# What Does a DUF4258 Domain Ask of an Antibody?

Our target is a bacterial DUF4258 domain-containing protein.

Target sequence: MDYRLTRHAIEGLGERSIPLQLVEMVLADPEQQFEEDGLMVYQSRFEGTQGKTYLLRVFVNTAVSPARVVTVYRTSKLNKYWR

Starting binder, an antibody Fv with each chain numbered sequentially: VH: QVQLQESGPGLVKPSETLSLTCTVSGGSISIRYDYWGWIRQPPGKGLEWIGSILNGRSTTYNPSLKSRVTISVDTSKNQFSLKMNSMTAADTAVYYCARDLRSKYDLDGNPKKDIEDYWGQGTLVTVSS VL: QSALTQPPSVSGAPGQRVAISCTGSSANIDSGFGVHWYQQLPRTAPKLLIYGNDNRPSGVPDRFSGSQSGTSASLVITGLQPEDEADYFCQSYDGSLRVVVFGTGTKVTVL

Backbone model:
């Protein structure tokens, strides 16, 4: 998928201390993808420190070309978001 | 301890395809979620990023070169490669393979502490008939 | 894609301070990914001096320092030594375009 990051998404990576390479890996080969509130969500699990599993969720506006990464966040609430 | 070494022809004819390979020793291309890239430098001029590959899967290219560049990985040989079509005299340069530094955070979200960069020695590619 | 702007050359006597500017945009300098600096001695590959604006790798003398403010970054060399005579390049990442951008390069001359 051809995509760009919005300024909001880039700022969010810094605020949430999210490595860019994880975002790009999720977008290249997502474990799950689905539509939520007009955006495509691409998400994958990764293992953090102490063996804790986290879900990285990447929100993309695919209605434009190239697509735009709007928001990214990481969560430990897999029961809530894992499909 | 990680070492990068370029290999490939030093002379390419106009309109032909350049094929270069970077061999990574003392580490793994798919380990650590690193970007592995190609950079070139025309004699007496500045550095130009050609493109990079992440974890053997995700490639990004310099938009000015994208139409004629392909970067690929052979994990079994711990190598990544550059193919550049339609070479001209303007493409004469020293070609480097290198680790591409982008994020200041590690996989756990901590600031990276001590970073060791890795560049190959560079290989001169001359485009001439 | 536009290169980051650096002065073509700067010079100083041994022991003096020199500063090299690297100017770009909010998308590539003030982007949150950081500016890296490389030293290139003649006929050699570039060597990392500073990463992420102001971090110095092991083995780089503390007379090299970096900073970033707004759309500009700076490399400062204090106590200038003859062996510091080299080309210096800044490098950034434009996250919106997903491209690596190098500076135009600066030749440091030790008088």
């Amino acid at each position: 998928m051809d995509y760009r990051l919005t300024r909001h998404a880039i700022e969010g990576l810094g605020e949430r201390s999210i490595p860019l390479q994880l975002v790009e890996m999720v977008l290249a080969d997502p474990e799950q993808q689905f539509e939520e509130d007009g955006l495509m969500v691409y998400q994958s699990r990764f293992e953090g420190t102490q063996g804790k599993t986290y879900l990285l969720r990447v929100f993309v506006n695919t209605a434009v070309s190239p697509a735009r990464v709007v928001t990214v966040y990481r969560t430990s609430k897999l029961n809530k978001y894992w499909r | 301890q990680v070492q990068l070494q370029e290999s490939g022809p030093g002379l390419v004819k106009p309109s032909e395809t350049l094929s270069l390979t970077c061999t990574v020793s003392g580490g793994s291309i798919s380990i650590r979620y690193d970007y592995w890239g190609w950079i070139r430098q025309p004699p007496g001029k500045g550095l130009e990023w050609i493109g990079s590959i992440l974890n053997g899967r995700s490639t990004t290219y310099n938009p000015s070169l994208k139409s004629r560049v392909t970067i690929s990985v052979d994990t079994s040989k711990n190598q990544f490669s550059l193919k550049m079509n339609s070479m001209t005299a303007a493409d004469t340069a020293v070609y480097y393979c290198a680790r591409d530094l982008r994020s200041k955070y590690d996989l756990d979200g901590n600031p990276k502490k001590d970073i060791e960069d890795y560049w190959g020695q560079g290989t001169l590619v001359t485009v001439s008939s | 894609q536009s290169a980051l702007t650096q002065p073509p050359s700067v010079s100083g006597a041994p022991g003096q301070r020199v500063a090299i500017s690297c100017t770009g945009s909010s998308a590539n300098i003030d982007s949150g990914f950081g500016v890296h600096w490389y030293q290139q001695l003649p006929r050699t590959a570039p060597k990392l001096l500073i990463y992420g604006n102001d971090n110095r790798p092991s083995g780089v003398p503390d007379r090299f320092s970096g900073s970033q403010s707004g759309t500009s970054a700076s490399l400062v060399i204090t106590g200038l030594q003859p062996e510091d005579e080299a080309d210096y390049f800044c490098q950034s990442y434009d996250g919106s375009l997903r491209v690596v951008v190098f500076g135009t390069g600066t030749k440091v001359t030790v008088l």

Read every binding effect here as a forecast from modelled structures: neither the shapes nor the outcomes have been measured.

## The heavy-chain loops over Gln21, Glu24 and Met25

Begin with heavy Tyr35, in CDR-H1. In the incumbent, which is the starting binder, it rests against the target's Gln21 and Glu24 and hydrogen-bonds to Glu24. Would you expect the swap Tyr35 to Asn to help this binder engage the target?

Prediction: No, engagement seems unaffected, and the incumbent stays. Asn35 keeps a hydrogen bond to Glu24 but loses the packing, and light Arg98 loses its salt bridge with Glu24. Perhaps the retained polar link is enough to offset those losses.

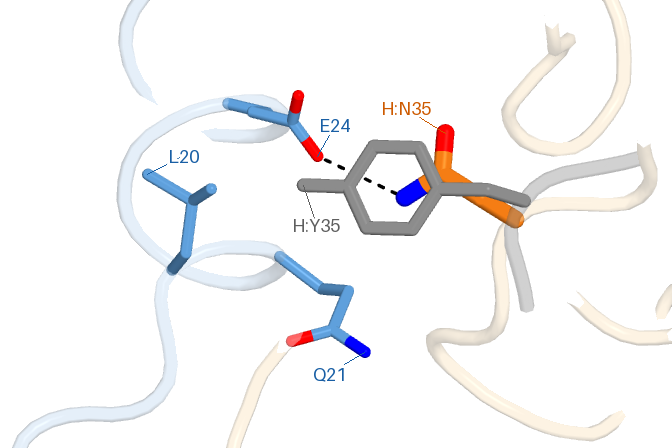
Close-up of heavy Tyr35 to Asn, with the old side chain gray, the new one orange and target residues Leu20, Gln21 and Glu24 blue. The close-ups each come from a single predicted structure, whose polar contacts are dashed; the discussion ignores those that don't recur across predictions.

Move to CDR-H3, where heavy Asp106 only grazes the target's Pro19. If Asp106 became Val, would the binder hold onto the target more firmly?

Prediction: No, far less firmly. The model cannot settle this mutant on the target with any confidence, so there are no new contacts to read. The old contact was so slight that it does not explain a loss this large. The incumbent stands.

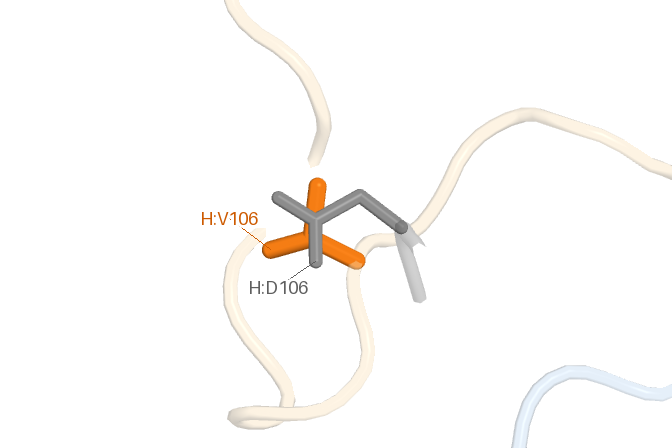
Close-up of heavy Asp106 to Val, the mutant laid onto the earlier design's pose, with no target residue close enough to be drawn.

Heavy Arg102, also in CDR-H3, lies against the target's Leu20 and forms a salt bridge with Glu24. Now swap Arg102 to Trp. Is the mutant a worse binder than the incumbent?

Prediction: No, it binds about the same, and the incumbent is kept. Trp102 merely brushes Gln21. Heavy Asp106 gains a contact with Thr49, while light Arg98 loses its hydrogen bond to the backbone of Tyr3. Light Arg98 still pairs with Glu24, which may be why one positive charge can be spared.

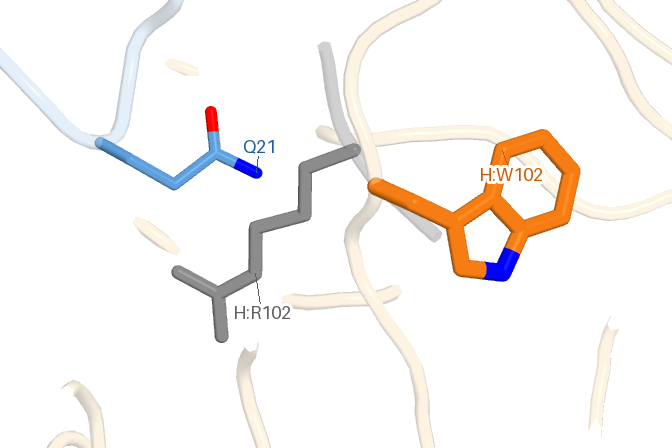
Close-up of heavy Arg102 to Trp, the old binder laid onto the new pose, with target residue Gln21 drawn.

In CDR-H2, heavy Leu54 nestles against the target's Gln21, Glu24 and Met25. Would you expect Leu54 to Lys to help the binder engage?

Prediction: No, it should hinder engagement severely. The mutant has no reliable modelled pose, and the incumbent remains. Lysine's charge is probably a poor match for a place beside Met25, and the nearby acid Glu24 does not appear to make up for it.

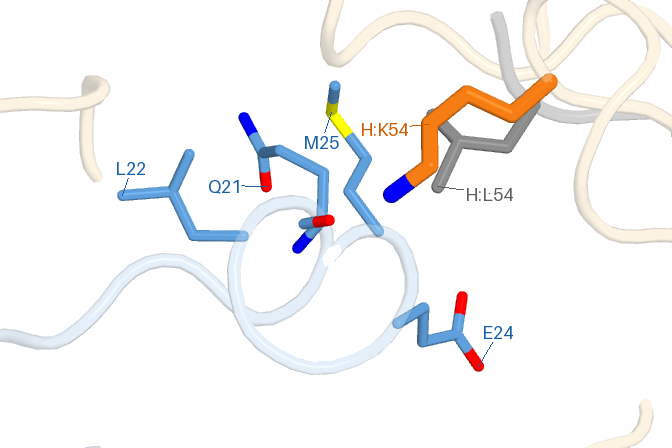
Close-up of heavy Leu54 to Lys, the mutant laid onto the earlier design's pose, with target residues Gln21, Leu22, Glu24 and Met25 drawn.

## Where CDR-L3 and CDR-H3 meet the target

Light Tyr93, in CDR-L3, sits against the target's Leu20. Suppose Tyr93 becomes Phe, which is the same ring without its hydroxyl. Would the binder hold on more firmly?

Prediction: No, about as firmly as before, so the incumbent stays. Phe93 still covers Leu20, although heavy Arg102 loses its own contact there. The aromatic ring seems to matter more here than the hydroxyl.

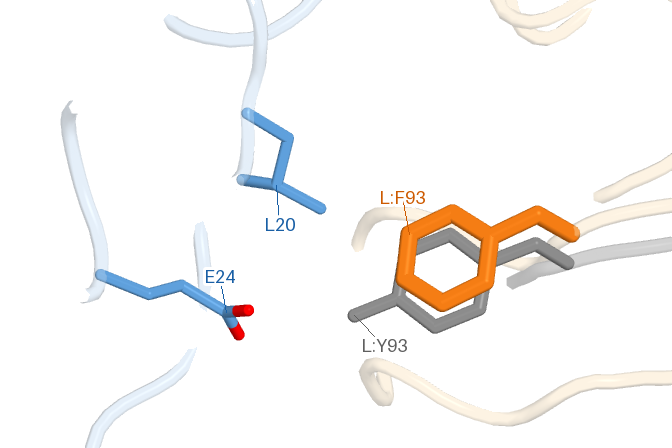
Close-up of light Tyr93 to Phe, with target residues Leu20 and Glu24 drawn.

Heavy Leu107, in CDR-H3, makes a greasy contact with the target's Leu22. Swap Leu107 to Val, a smaller side chain of the same character. Is this a worse binder than the incumbent?

Prediction: No, it binds about the same, and the incumbent holds its place. Val107 still meets Leu22, so a smaller hydrophobic side chain appears to be sufficient.

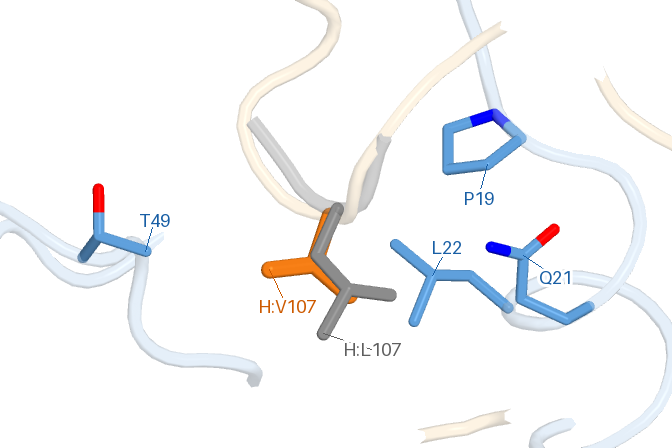
Close-up of heavy Leu107 to Val, with target residues Pro19, Gln21, Leu22 and Thr49 drawn.

Light Arg98, in CDR-L3, is busy. It hydrogen-bonds to the target's Tyr3 and to that residue's backbone, lies along Tyr3, Arg4 and Leu5, and forms a salt bridge with Glu24. Would you expect Arg98 to Lys, which keeps the positive charge, to help?

Prediction: No, it should hinder engagement, and the incumbent remains. Lys98 still touches Tyr3 and Arg4, but the hydrogen bonds, the salt bridge and the Leu5 contact are gone, and its charge now sits close to that of Arg4. Positive charge alone is probably not enough here.

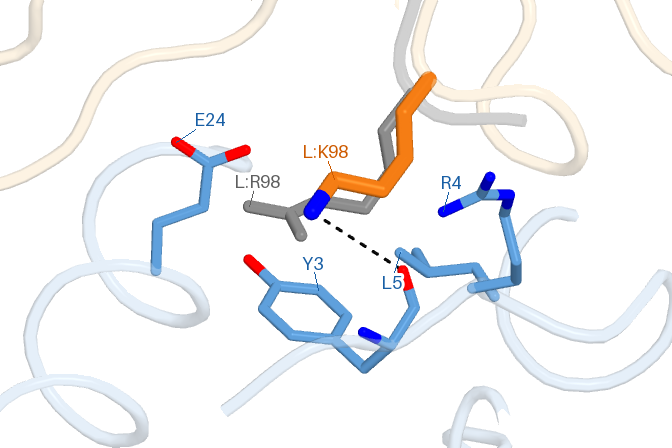
Close-up of light Arg98 to Lys, with target residues Tyr3, Arg4, Leu5 and Glu24 drawn.

Return to heavy Leu107 and its contact with the target's Leu22. This time the swap is Leu107 to Ile. Would this mutant hold the target more firmly?

Prediction: No, about as firmly as before, and the incumbent is unchanged. Ile107 touches Phe46 as well as Leu22, and its backbone hydrogen-bonds to Tyr54. These extra contacts bring no predicted gain, and the contact list does not say why.

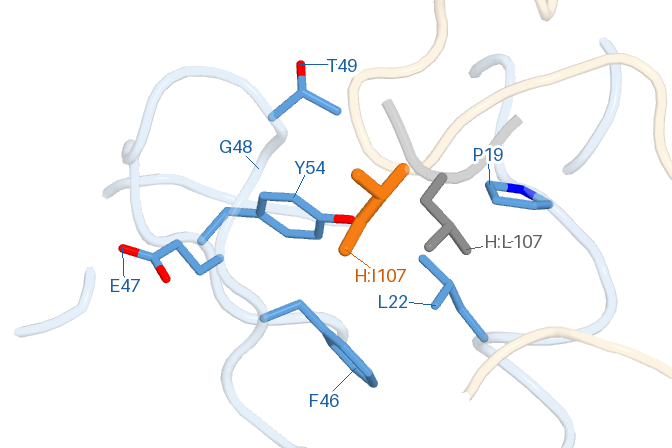
Close-up of heavy Leu107 to Ile, with target residues Pro19, Leu22, Phe46, Glu47, Gly48, Thr49 and Tyr54 drawn.

Consider light Tyr93 again, resting on the target's Leu20. Swap Tyr93 to Gln, trading the ring for a polar chain. Is the result a worse binder than the incumbent?

Prediction: Yes, it binds worse, so the incumbent stays. Gln93 finds no lasting contact. Heavy Arg102 loses both Leu20 and its salt bridge with Glu24, and light Phe33 loses Ile10. New contacts do appear elsewhere: the backbone of heavy Tyr33 hydrogen-bonds to Gln21, heavy Asp106 touches Thr49, and heavy Asp108 hydrogen-bonds to Tyr54. They do not rescue the mutant, probably because polar glutamine suits Leu20 poorly.

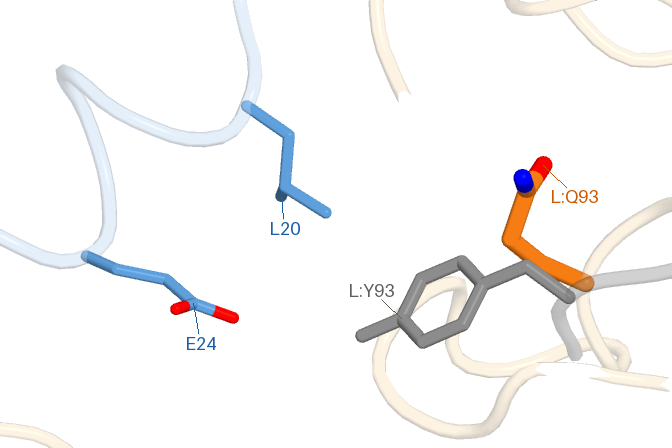
Close-up of light Tyr93 to Gln, with target residues Leu20 and Glu24 drawn.

## CDR-L1 beside Ile10 and Leu13, and its neighbours

Light Gly32, in CDR-L1, has no side chain to offer and no settled contact with the target. Would you expect Gly32 to Val to help the binder engage?

Prediction: Yes, it should help. This mutant becomes the new incumbent. Val32 rests against the target's Ile10, Leu13 and Gly14. The backbone of heavy Leu107 also gains a hydrogen bond to Arg74, while heavy Arg102 loses Leu20. The likely reason is that a hydrophobic side chain now meets hydrophobic neighbours.

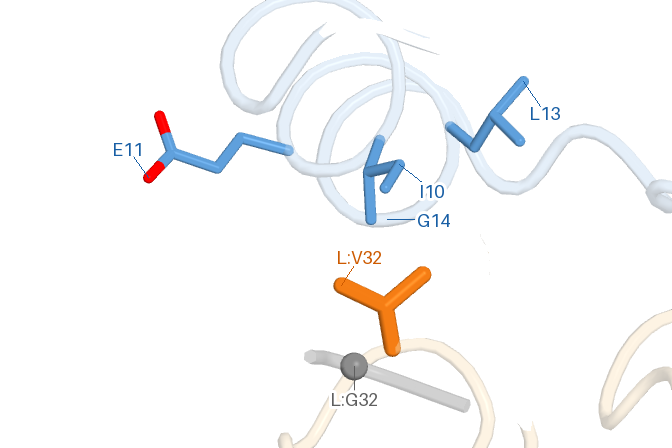
Close-up of light Gly32 to Val, with target residues Ile10, Glu11, Leu13 and Gly14 drawn.

From here, every swap is made on the Val32 binder. In it, heavy Tyr105, in CDR-H3, leans on the target's Ser17. If Tyr105 became Ile, would the grip be firmer?

Prediction: No, about as firm as before, and the Val32 incumbent stays. Ile105 reaches Ser17, Ile18 and Pro19, but heavy Ser103 gives up its own contact with Pro19. The gains and the loss may roughly cancel.

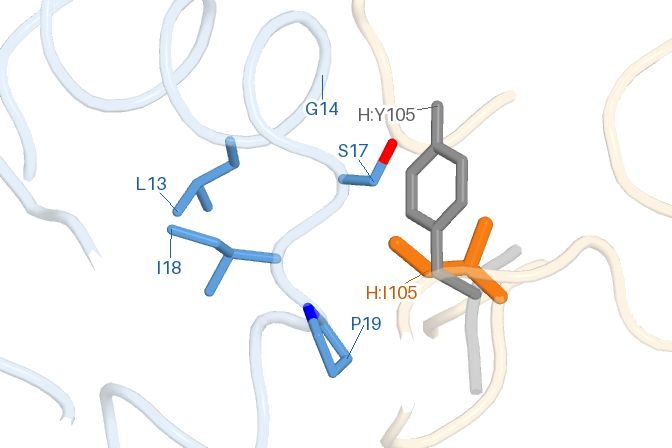
Close-up of heavy Tyr105 to Ile, with target residues Leu13, Gly14, Ser17, Ile18 and Pro19 drawn.

Light Phe33, next door to Val32, presses its ring against the target's Ile10, Leu13 and Leu20. Swap Phe33 to Gln. Is this a worse binder than the incumbent?

Prediction: Yes, it binds worse, and the incumbent is retained. Gln33 has only a faint touch on Leu20. A new backbone-to-backbone hydrogen bond between light Gly95 and the target's Leu5 does not compensate. A polar side chain is probably a poor substitute among three greasy residues.

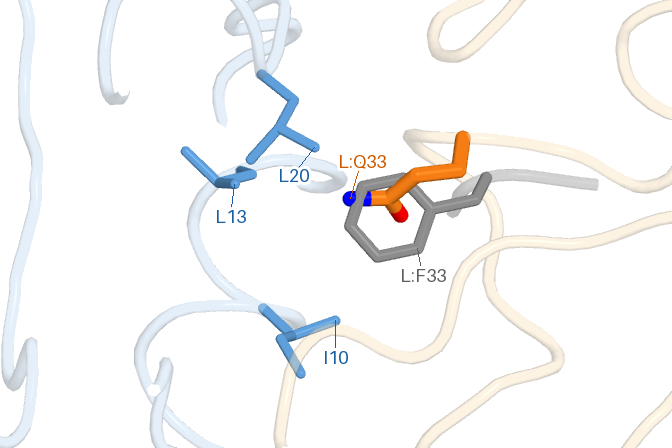
Close-up of light Phe33 to Gln, with target residues Ile10, Leu13 and Leu20 drawn.

Light Tyr93 comes round once more, still against the target's Leu20. Now the swap is Tyr93 to Ser, which is small and polar. Would you expect it to help?

Prediction: No, it should hinder engagement, and the incumbent stays. Ser93 makes no stable contact. Light Phe33 loses Ile10 and Leu13, and light Arg98 loses its hydrogen bond to Tyr3, though light Leu97 gains Ile10. Serine is probably too small and too polar to cover Leu20.

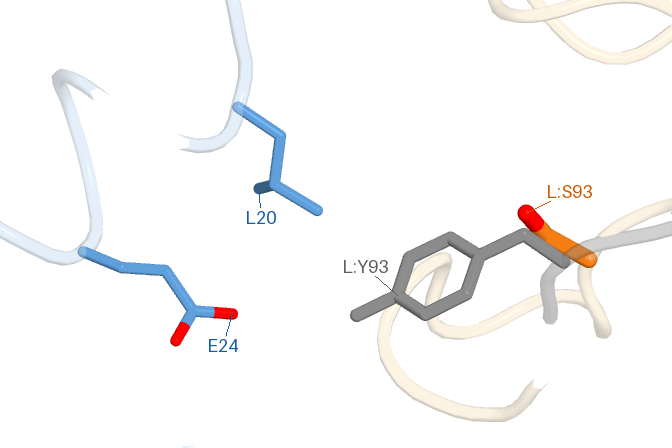
Close-up of light Tyr93 to Ser, with target residues Leu20 and Glu24 drawn.

Light Ser26, in CDR-L1, has a glancing contact with the target's Arg7. If Ser26 became Met, would the binder hold on more firmly?

Prediction: No, about as firmly as before, so the incumbent remains. The backbone of Met26 hydrogen-bonds to Arg7, but the backbone of heavy Leu107 loses its bond to Arg74. Methionine's long side chain adds no listed contact of its own, which fits the lack of change.

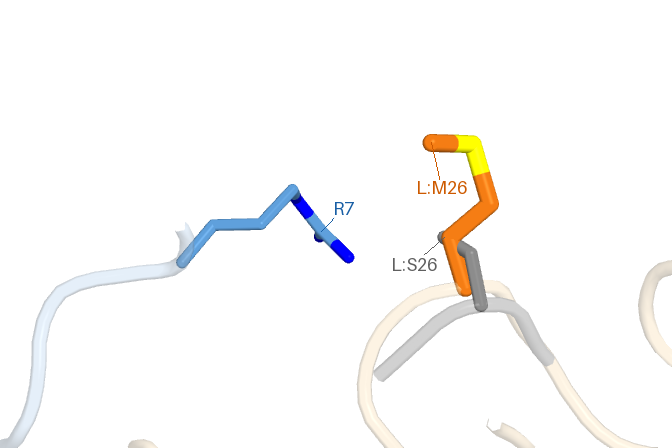
Close-up of light Ser26 to Met, with target residue Arg7 drawn.

## The rims: CDR-L3 near Arg4, CDR-H2 near Ala28

Light Ser96, in CDR-L3, lightly grazes the target's Arg4, Leu5 and Ile10. Swap Ser96 to Tyr, which is larger and aromatic. Is the mutant a worse binder than the incumbent?

Prediction: No, it binds about the same, and the incumbent is kept. Tyr96 lies against Arg4 and hydrogen-bonds to Arg68, and heavy Arg102 regains Leu20. In exchange, light Arg98 loses Leu5 and the backbone of heavy Leu107 loses Arg74. It looks like a trade rather than a gain.

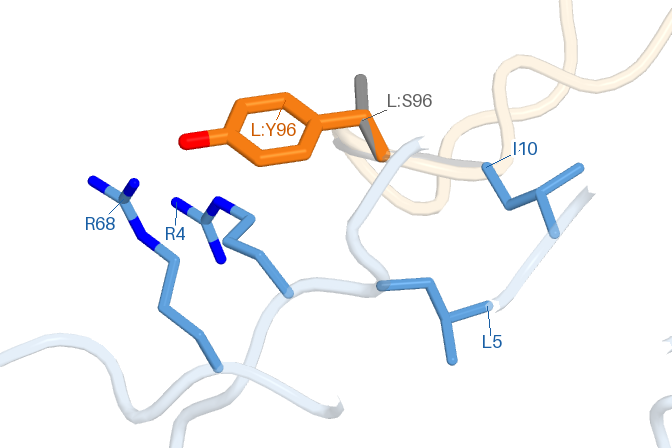
Close-up of light Ser96 to Tyr, with target residues Arg4, Leu5, Ile10 and Arg68 drawn.

Heavy Ser58, in CDR-H2, scarcely meets the target's Ala28. Would you expect Ser58 to Ile to help the binder engage?

Prediction: Yes, it should help, and this mutant takes over as the incumbent. Ile58 settles against Met25 and Ala28, while heavy Leu54 lets go of Glu24. A hydrophobic side chain probably suits these two neighbours better than small, polar serine.

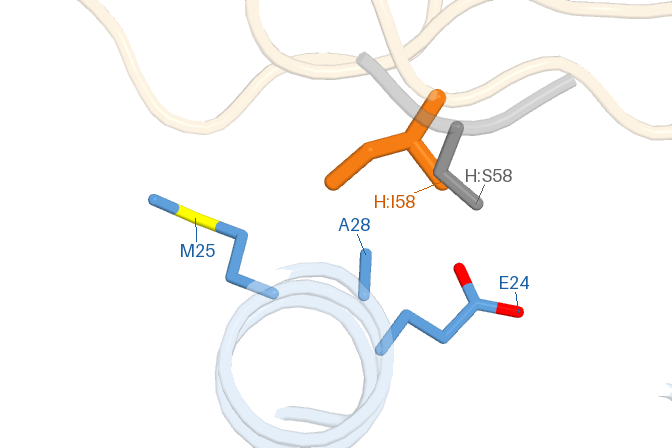
Close-up of heavy Ser58 to Ile, with target residues Glu24, Met25 and Ala28 drawn.

The overall best design therefore carries two swaps, light Gly32 to Val and heavy Ser58 to Ile, and is predicted to bind far better than the starting binder.

Final design: VH: QVQLQESGPGLVKPSETLSLTCTVSGGSISIRYDYWGWIRQPPGKGLEWIGSILNGRITTYNPSLKSRVTISVDTSKNQFSLKMNSMTAADTAVYYCARDLRSKYDLDGNPKKDIEDYWGQGTLVTVSS VL: QSALTQPPSVSGAPGQRVAISCTGSSANIDSVFGVHWYQQLPRTAPKLLIYGNDNRPSGVPDRFSGSQSGTSASLVITGLQPEDEADYFCQSYDGSLRVVVFGTGTKVTVL

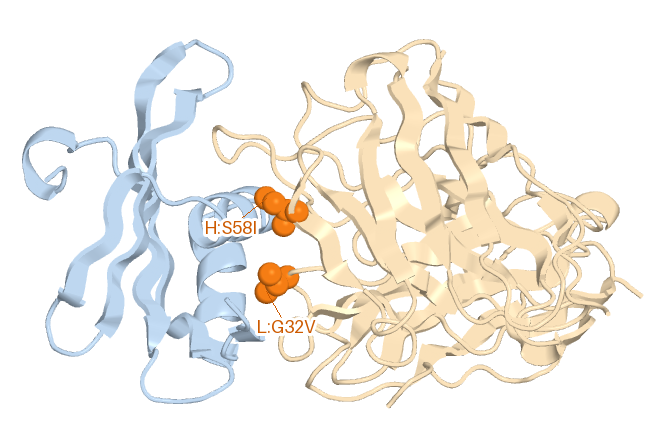
The whole final complex, with the target pale blue, the binder pale orange, and the side chains that differ from the start shown as orange spheres.

## What this target wants from a binder

The predictions favor hydrophobic side chains against the target's hydrophobic patches. Light 32 does well with valine and heavy 58 with isoleucine. At light 33, phenylalanine is preferred to glutamine. Light 93 wants an aromatic ring: tyrosine and phenylalanine rank alike, while glutamine and serine rank lower. Heavy 54 favors leucine and should not be given lysine. Heavy 107 accepts leucine, valine or isoleucine.

The target's acidic Glu24 calls for polar or positive partners. Light 98 should stay arginine, since lysine falls short. Heavy 35 and heavy 102 are more forgiving, at least when changed one at a time. Heavy Arg57 forms a salt bridge with Asp29, but no swap tests it.

Heavy 105, light 26 and light 96 tolerate the single swap tried at each. Heavy Asp106 is best left alone, certainly not made valine, though the contacts do not reveal why. Above all, avoid putting polar or charged side chains where the binder covers Leu20, Met25 or the Ile10 and Leu13 pair, and do not count on extra contacts alone to improve predicted binding.